# A nanobody against a DUF1266 domain-containing protein from Enterococcaceae

Target, the DUF1266 domain-containing protein, numbered from 1 along the chain: MIEEILSFALLAELELLTKSTYLEKLDSYFITNSNNDLLLELEFMYENTNDAINKIFNSYFDNLDLQLFGKLLFQNIESIYLSNEFTINEFAQKMYLLWNLYIPYPINEKEPFWTLSYADDCLSYGDEKQTRFLYEKTFNYYH

Starting nanobody, numbered sequentially rather than by an antibody scheme: DVQLQASGGGSVQAGGSLRLSCVASQNISSFKLMGWYRQVPGSQRERVALIADDRTKTAGSVEGRFTISRDNAKNSIYLQMNNLKPEDSAVYYCRAISSSVYWGQGTQVTVSS

Predicted structure:
Amino acid sequence: MIEEILSFALLAELELLTKSTYLEKLDSYFITNSNNDLLLELEFMYENTNDAINKIFNSYFDNLDLQLFGKLLFQNIESIYLSNEFTINEFAQKMYLLWNLYIPYPINEKEPFWTLSYADDCLSYGDEKQTRFLYEKTFNYYH
Amino acid sequence: DVQLQASGGGSVQAGGSLRLSCVASQNISSFKLMGWYRQVPGSQRERVALIADDRTKTAGSVEGRFTISRDNAKNSIYLQMNNLKPEDSAVYYCRAISSSVYWGQGTQVTVSS
């Protein structure tokens, strides 16, 4: 539940999917879990996905299923990557923000999250081929 | 199909009061969450106040000035807006959650200095 909501909040904050899509997911869980105080707080935040991300990490940092969270997050990111909706530079900017800004230490330094930082370094050197290989390696970690 | 009818908007001078009403087409005791939202053209819709059973929450920007309430007998929720400021000018929408999400039509609030 919370891992999927967090994944959608991150994807919406990164503009990889719409905030409407995040809200639909949140509402679907709230309908069946209306006594959950965290979900009510998230409904209160509405489209403020940055506050939602911070609230979830602050509340669930030690209890988050990182394997499930990473799987759900990168399953959607892989689909978007393969659609070619974004240039490699646009996609890399979003992946860098994910690593640097939205995933807190020490989670962002764990495999495969740290690979996003290395992929961005490679692109800054002009090595798009290596950058794409590293993203694809990141996606494959959860297959 | 659930219908929500929002009303009570209008023009008022700063420091004034308005009371918004939202009437539901079904018994509001079946709703798990209801609330008021507002939108200024070109901006995101923002949450103003929520009610779940007898629990309420208001946005910090309107805390102490706005109060959400409900009347199950009249099948309605209300937003009492006191000490209105020009920055409160917006279209106000009610929203309800039961088996789906429902939005009312907006009602315009205009606060002049």

Structures and outcomes alike are computed by a prediction model, not measured, and may not reflect real binding.

1. The first variant was L33->V/S98->L, one change in CDR1 and one in CDR3. It was predicted to bind far worse than the starting design, which remained the baseline. In the baseline, L33 lay against the target's F30 and E43, while S98 only grazed I31. The model could not place the variant reliably, so its new contacts cannot be read. Valine is shorter than leucine and may have filled the space beside F30 less well, but the two changes were not separated.

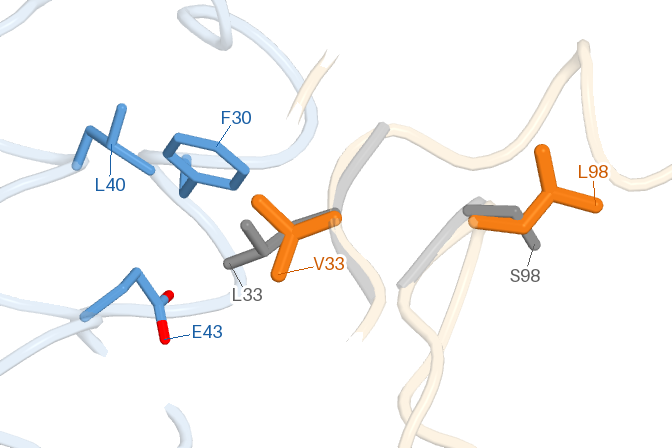
L33->V/S98->L laid onto the earlier pose, with the old side chains gray, the new ones orange and target residues F30, L40 and E43 blue. Throughout, dashed lines are the polar contacts of just the one model drawn; the text follows the consensus of the predictions, so the two can differ.

2. Next came R95->K/S100->Y, both in CDR3. Predicted affinity was about unchanged, and the baseline was kept. R95 had formed a salt bridge with the target's D27; K95 instead made only slight contact with E43 and Y46. Y100 found no lasting partner. Elsewhere, binder L50 gained contact with E43, while R55 lost its salt bridge with E41. These gains and losses may have roughly offset each other.

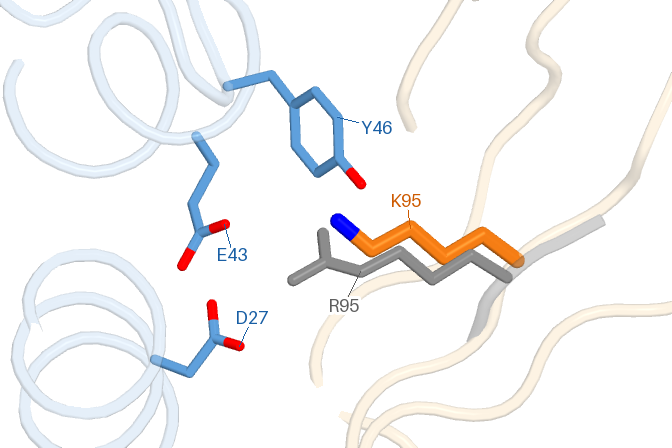
R95->K, with target residues D27, E43 and Y46.

3. The third variant, K32->I/L33->R, altered two neighbors in CDR1. Predicted affinity fell sharply, so neither change was carried forward. The side chain of K32 had hydrogen-bonded to the backbone of the target's I31 and touched S34; L33 had rested on F30 and E43. The variant's placement was too uncertain to show what replaced these contacts. Isoleucine cannot make a side-chain hydrogen bond, which may have contributed to the fall.

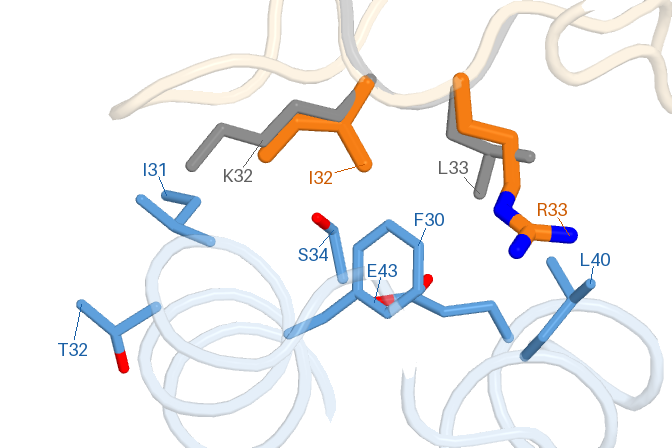
L33->R/K32->I laid onto the earlier pose, with target residues F30, I31, T32, S34, L40 and E43.

4. K57->Y/R95->L paired a CDR2 change with one in CDR3. The variant was predicted to bind worse, and the baseline stood. K57 had lain against the target's F44, and R95 had paired with D27. The new arrangement was not modelled with confidence. Leucine has no charge to offer D27, unlike the lysine tried at position 95 in variant 2; that is a possible reason, though the effect of K57->Y remains mixed in.

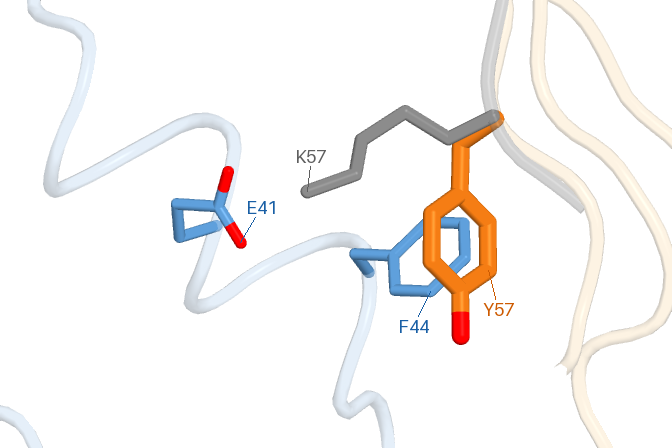
K57->Y laid onto the earlier pose, with target residues E41 and F44.

5. L50->Y/I97->Y/S100->Y placed one tyrosine in CDR2 and two in CDR3. It was predicted to bind far worse, leaving the baseline as it was. L50 had covered part of F44, I97 had sat against I31, and S100 had brushed I31. None of the new contacts could be assigned reliably. Three larger side chains may have crowded the interface, but the trial does not show which mattered most.

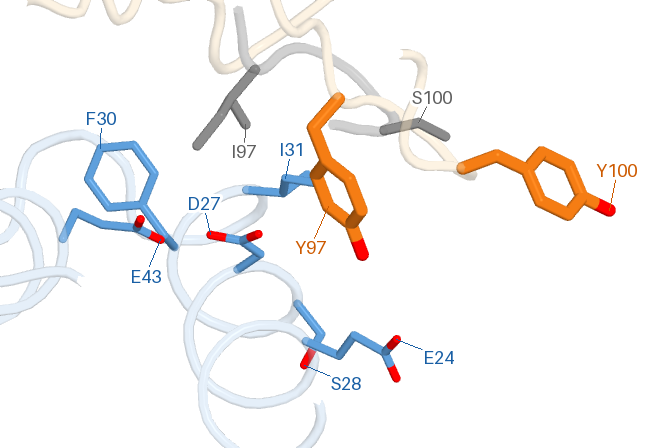
I97->Y/S100->Y, with target residues E24, D27, S28, F30, I31 and E43.

6. S98->G was a single change in CDR3. This variant was predicted to bind better and became the new baseline. Both serine and glycine touched the target's I31 only lightly. At a distance, binder L33 gained contact with F44, while Y37 in the framework lost contact with Y46. The contacts do not clearly explain the improvement, though it can be credited to this one change.

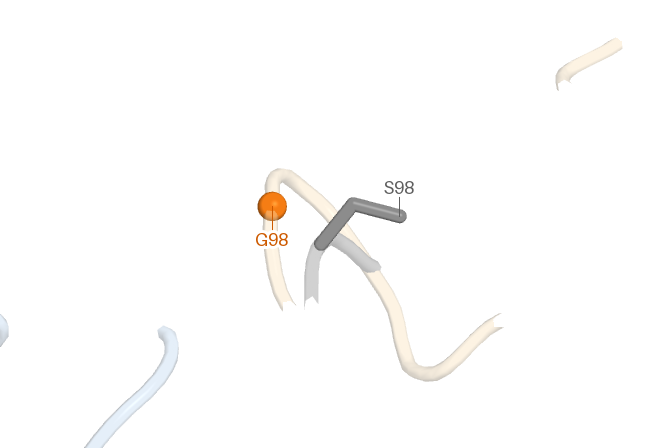
S98->G, where no target residue is close enough to be drawn.

7. D53->G/K57->G/S99->K combined two CDR2 changes with one in CDR3. Predicted affinity rose, and all three were carried forward. Position 53 had no steady target contact before or after. K57 had touched F44 and used its backbone to hydrogen-bond to Y46; G57 kept only a light touch on F44. K99, like S99, grazed I31, and R47 lost contact with L23. The visible contacts shrank rather than grew, so they do not account for the gain.

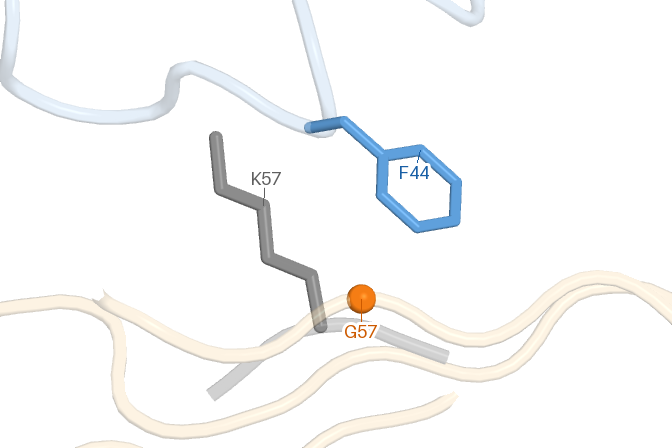
K57->G, with target residue F44.

8. S100->Y/V101->F changed adjacent CDR3 positions. The variant was predicted to bind better and became the baseline. Y100 still made only light contact with I31. F101 kept V101's contact with D27 and added one with I31. Further off, Q44 reached S20, R47 reached L23 and L50 reached E43. The larger aromatic ring of phenylalanine may have covered more of the target, although the two changes were not tested apart.

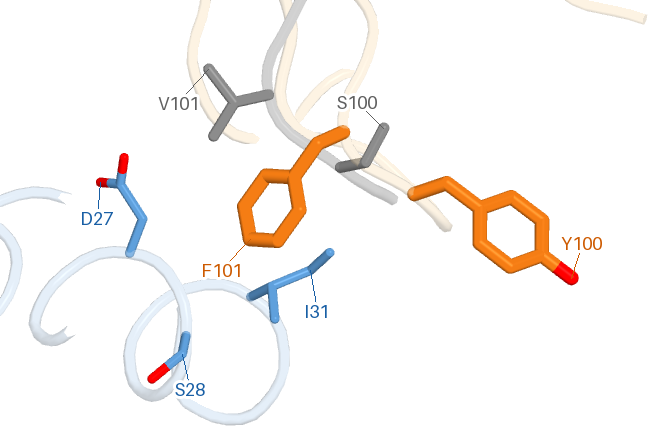
V101->F/S100->Y, with target residues D27, S28 and I31.

9. K32->R/A59->D/Y100->N spanned all three CDRs. It was predicted to bind far worse, and the baseline was unchanged. K32's side-chain hydrogen bond to the backbone of I31 gave way to one from R32 to the backbone of S34, with added contact to F30. D59 gained contact with Y46, and N100 still grazed I31. Q44 lost S20, while R47 lost L23 and its backbone hydrogen bond to E47. Arginine kept lysine's positive charge, so charge loss at position 32 cannot be the reason; the cause stays unresolved.

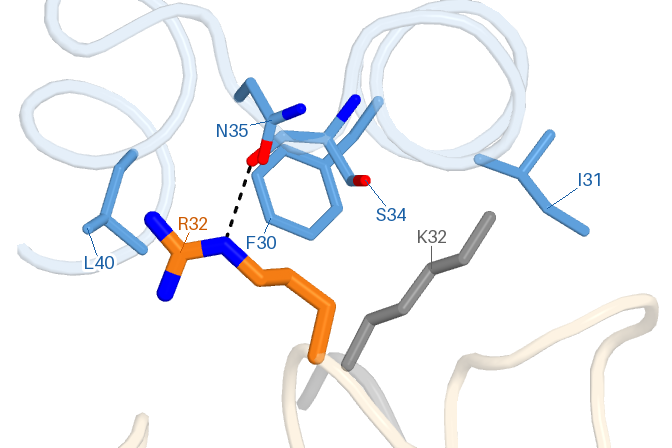
K32->R, with target residues F30, I31, S34, N35 and L40.

10. K99->S/F101->V, both in CDR3, restored two residues of the starting design. Predicted affinity fell sharply, and K99 and F101 stayed in the baseline. S99 touched I31 as lightly as K99 had. V101 held on to D27 but lost I31. Q44 also lost S20 and I97 lost D27, while A52 gained L40. Valine's smaller side chain may have left I31 less well covered, though K99->S could also have contributed.

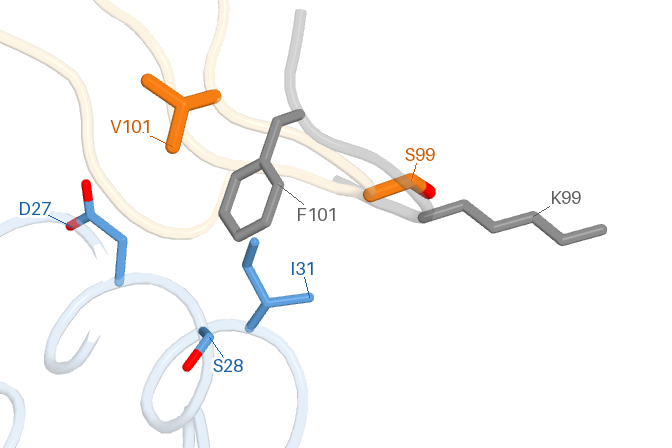
F101->V/K99->S, with target residues D27, S28 and I31.

11. L33->R/T56->I/T58->Y made one change in CDR1 and two in CDR2. The variant was predicted to bind far worse; the baseline held. L33 had covered parts of F30, E43 and F44, T56 had brushed F44, and the backbone of T58 had hydrogen-bonded to Y46. The model gave no dependable position for the replacements. A charged arginine may suit the greasy surfaces of F30 and F44 less well than leucine, but the other changes may share the blame.

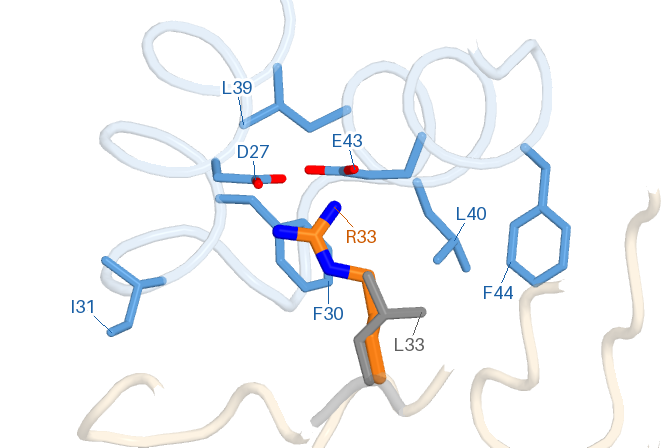
L33->R laid onto the earlier pose, with target residues D27, F30, I31, L39, L40, E43 and F44.

12. R95->Y was tried alone in CDR3. It was predicted to bind worse, so R95 remained in the baseline. The salt bridge with D27 disappeared, and Y95 made no steady contact in its place. L33 also lost F44, and Q44 lost S20. Losing the charge pair may have hurt here, although variant 2 lost the same pair without a clear predicted cost.

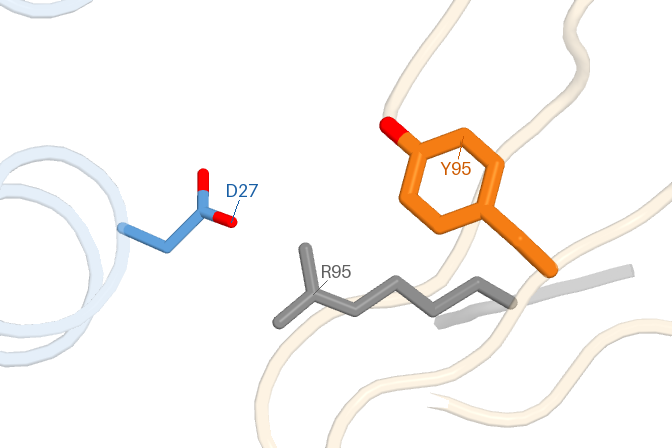
R95->Y, with target residue D27.

13. R95->Y/F101->L changed two CDR3 positions. Predicted affinity fell, and neither change was kept. The nanobody settled in a different pose, in which Y95 and L101 had no steady target contact. R95's salt bridge with D27 and F101's contacts with D27 and I31 were both gone. Leucine lacks phenylalanine's aromatic ring and may have anchored the loop less well, but the shifted pose makes any single cause uncertain.

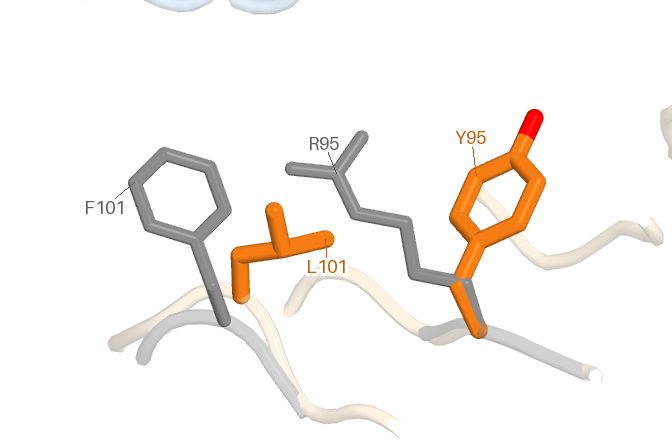
F101->L/R95->Y, with the old binder laid onto the new pose and no target residue close enough to be drawn.

14. I51->F was a single change in CDR2. The variant was predicted to bind far worse, and I51 was retained. Isoleucine had made only slight contact with the target's F44, and the phenylalanine could not be placed with confidence. The larger ring may not have fitted at this position. Because nothing else changed, the predicted loss belongs to this substitution.

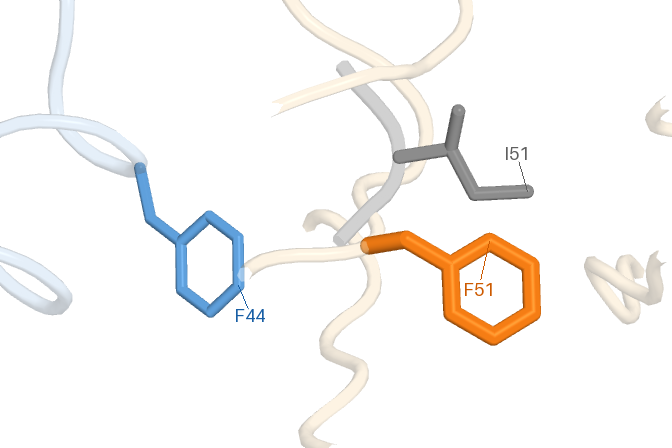
I51->F, with target residue F44.

15. R95->Y/Y100->A paired two CDR3 changes. It was predicted to bind better, and both entered the baseline. Y95 now hydrogen-bonded to D27, replacing R95's salt bridge, while A100 still touched I31 lightly. Contacts from L33 to F44, Q44 to S20 and I97 to F30 were lost. Variant 12 had carried Y95 beside Y100 and fared worse, so the pairing matters; the smaller alanine may have left Y95 more room.

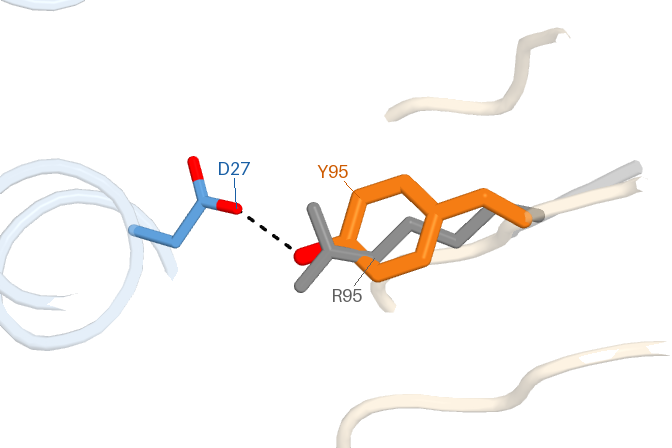
R95->Y, with target residue D27.

16. Y95->N changed that same CDR3 position again. Predicted affinity fell sharply, and Y95 was kept. N95 lost the hydrogen bond to D27 and found no steady partner. K32 gave up its side-chain hydrogen bond to the backbone of I31, though it gained F30; L33 gained F44 and Q44 gained S20. Asparagine is polar but smaller than tyrosine, and may have been too short to reach D27.

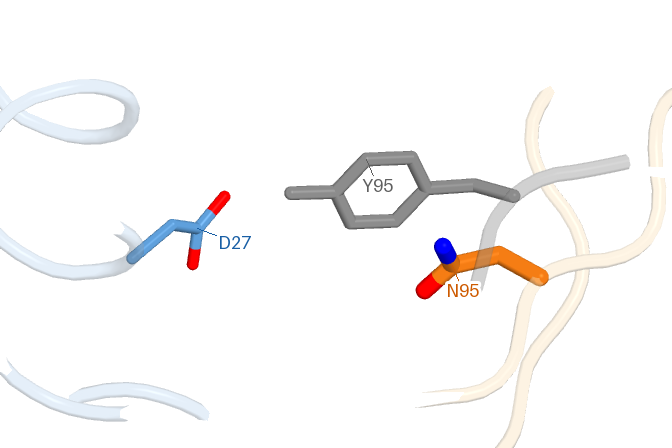
Y95->N, with target residue D27.

17. R55->D reversed the charge at a CDR2 position. This variant was predicted to bind far worse, so R55 stayed. R55 had formed a salt bridge with E41 and lain against F44; D55 kept only F44. Hydrogen bonds from K32 to I31, R47 to E43 and Y95 to D27 were also lost, while K32 and I97 gained F30. An aspartate facing the acidic E41 would be expected to repel it.

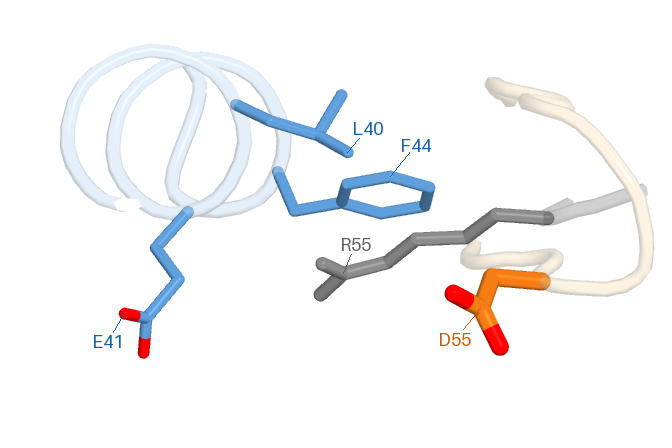
R55->D, with target residues L40, E41 and F44.

The best design was therefore variant 15, predicted to bind far better than the starting nanobody. It carries R95->Y, S98->G, S99->K, S100->A and V101->F in CDR3, with D53->G and K57->G in CDR2. Its modelled interface is confident, and R47 now forms salt bridges with both D27 and E43.

Best design: DVQLQASGGGSVQAGGSLRLSCVASQNISSFKLMGWYRQVPGSQRERVALIAGDRTGTAGSVEGRFTISRDNAKNSIYLQMNNLKPEDSAVYYCYAIGKAFYWGQGTQVTVSS

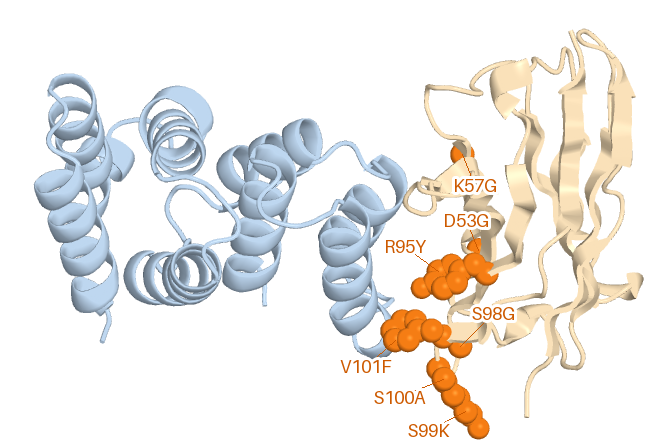
The whole complex, with the target pale blue, the binder pale orange and the side chains that differ from the start shown as orange spheres.

What does this target want from a binder? The predictions favor a mix of greasy and charged contacts. F30, I31 and F44 offer greasy surface, while D27, E41 and E43 add negative charge. R55 suits E41, and its reversal to aspartate was costly on its own. R47 appears well placed between D27 and E43, though it was never varied.

In CDR1, keep K32 and L33: every replacement there fell, though always in company. In CDR2, keep I51, since the larger phenylalanine alone was harmful; L50 also looks useful beside F44, but was tested only in a group. Glycine is favored at position 57, with the caveat that it arrived with two other changes.

In CDR3, glycine at position 98 helped by itself. Tyrosine at 95 is favored with a small alanine at 100, not with tyrosine there, and asparagine is a poor substitute at 95. I97 and F101 supply greasy contact near I31; the evidence for phenylalanine over valine or leucine at 101 is consistent but comes from combined changes. Above all, avoid placing acid opposite E41 or adding bulk where the fit is already close.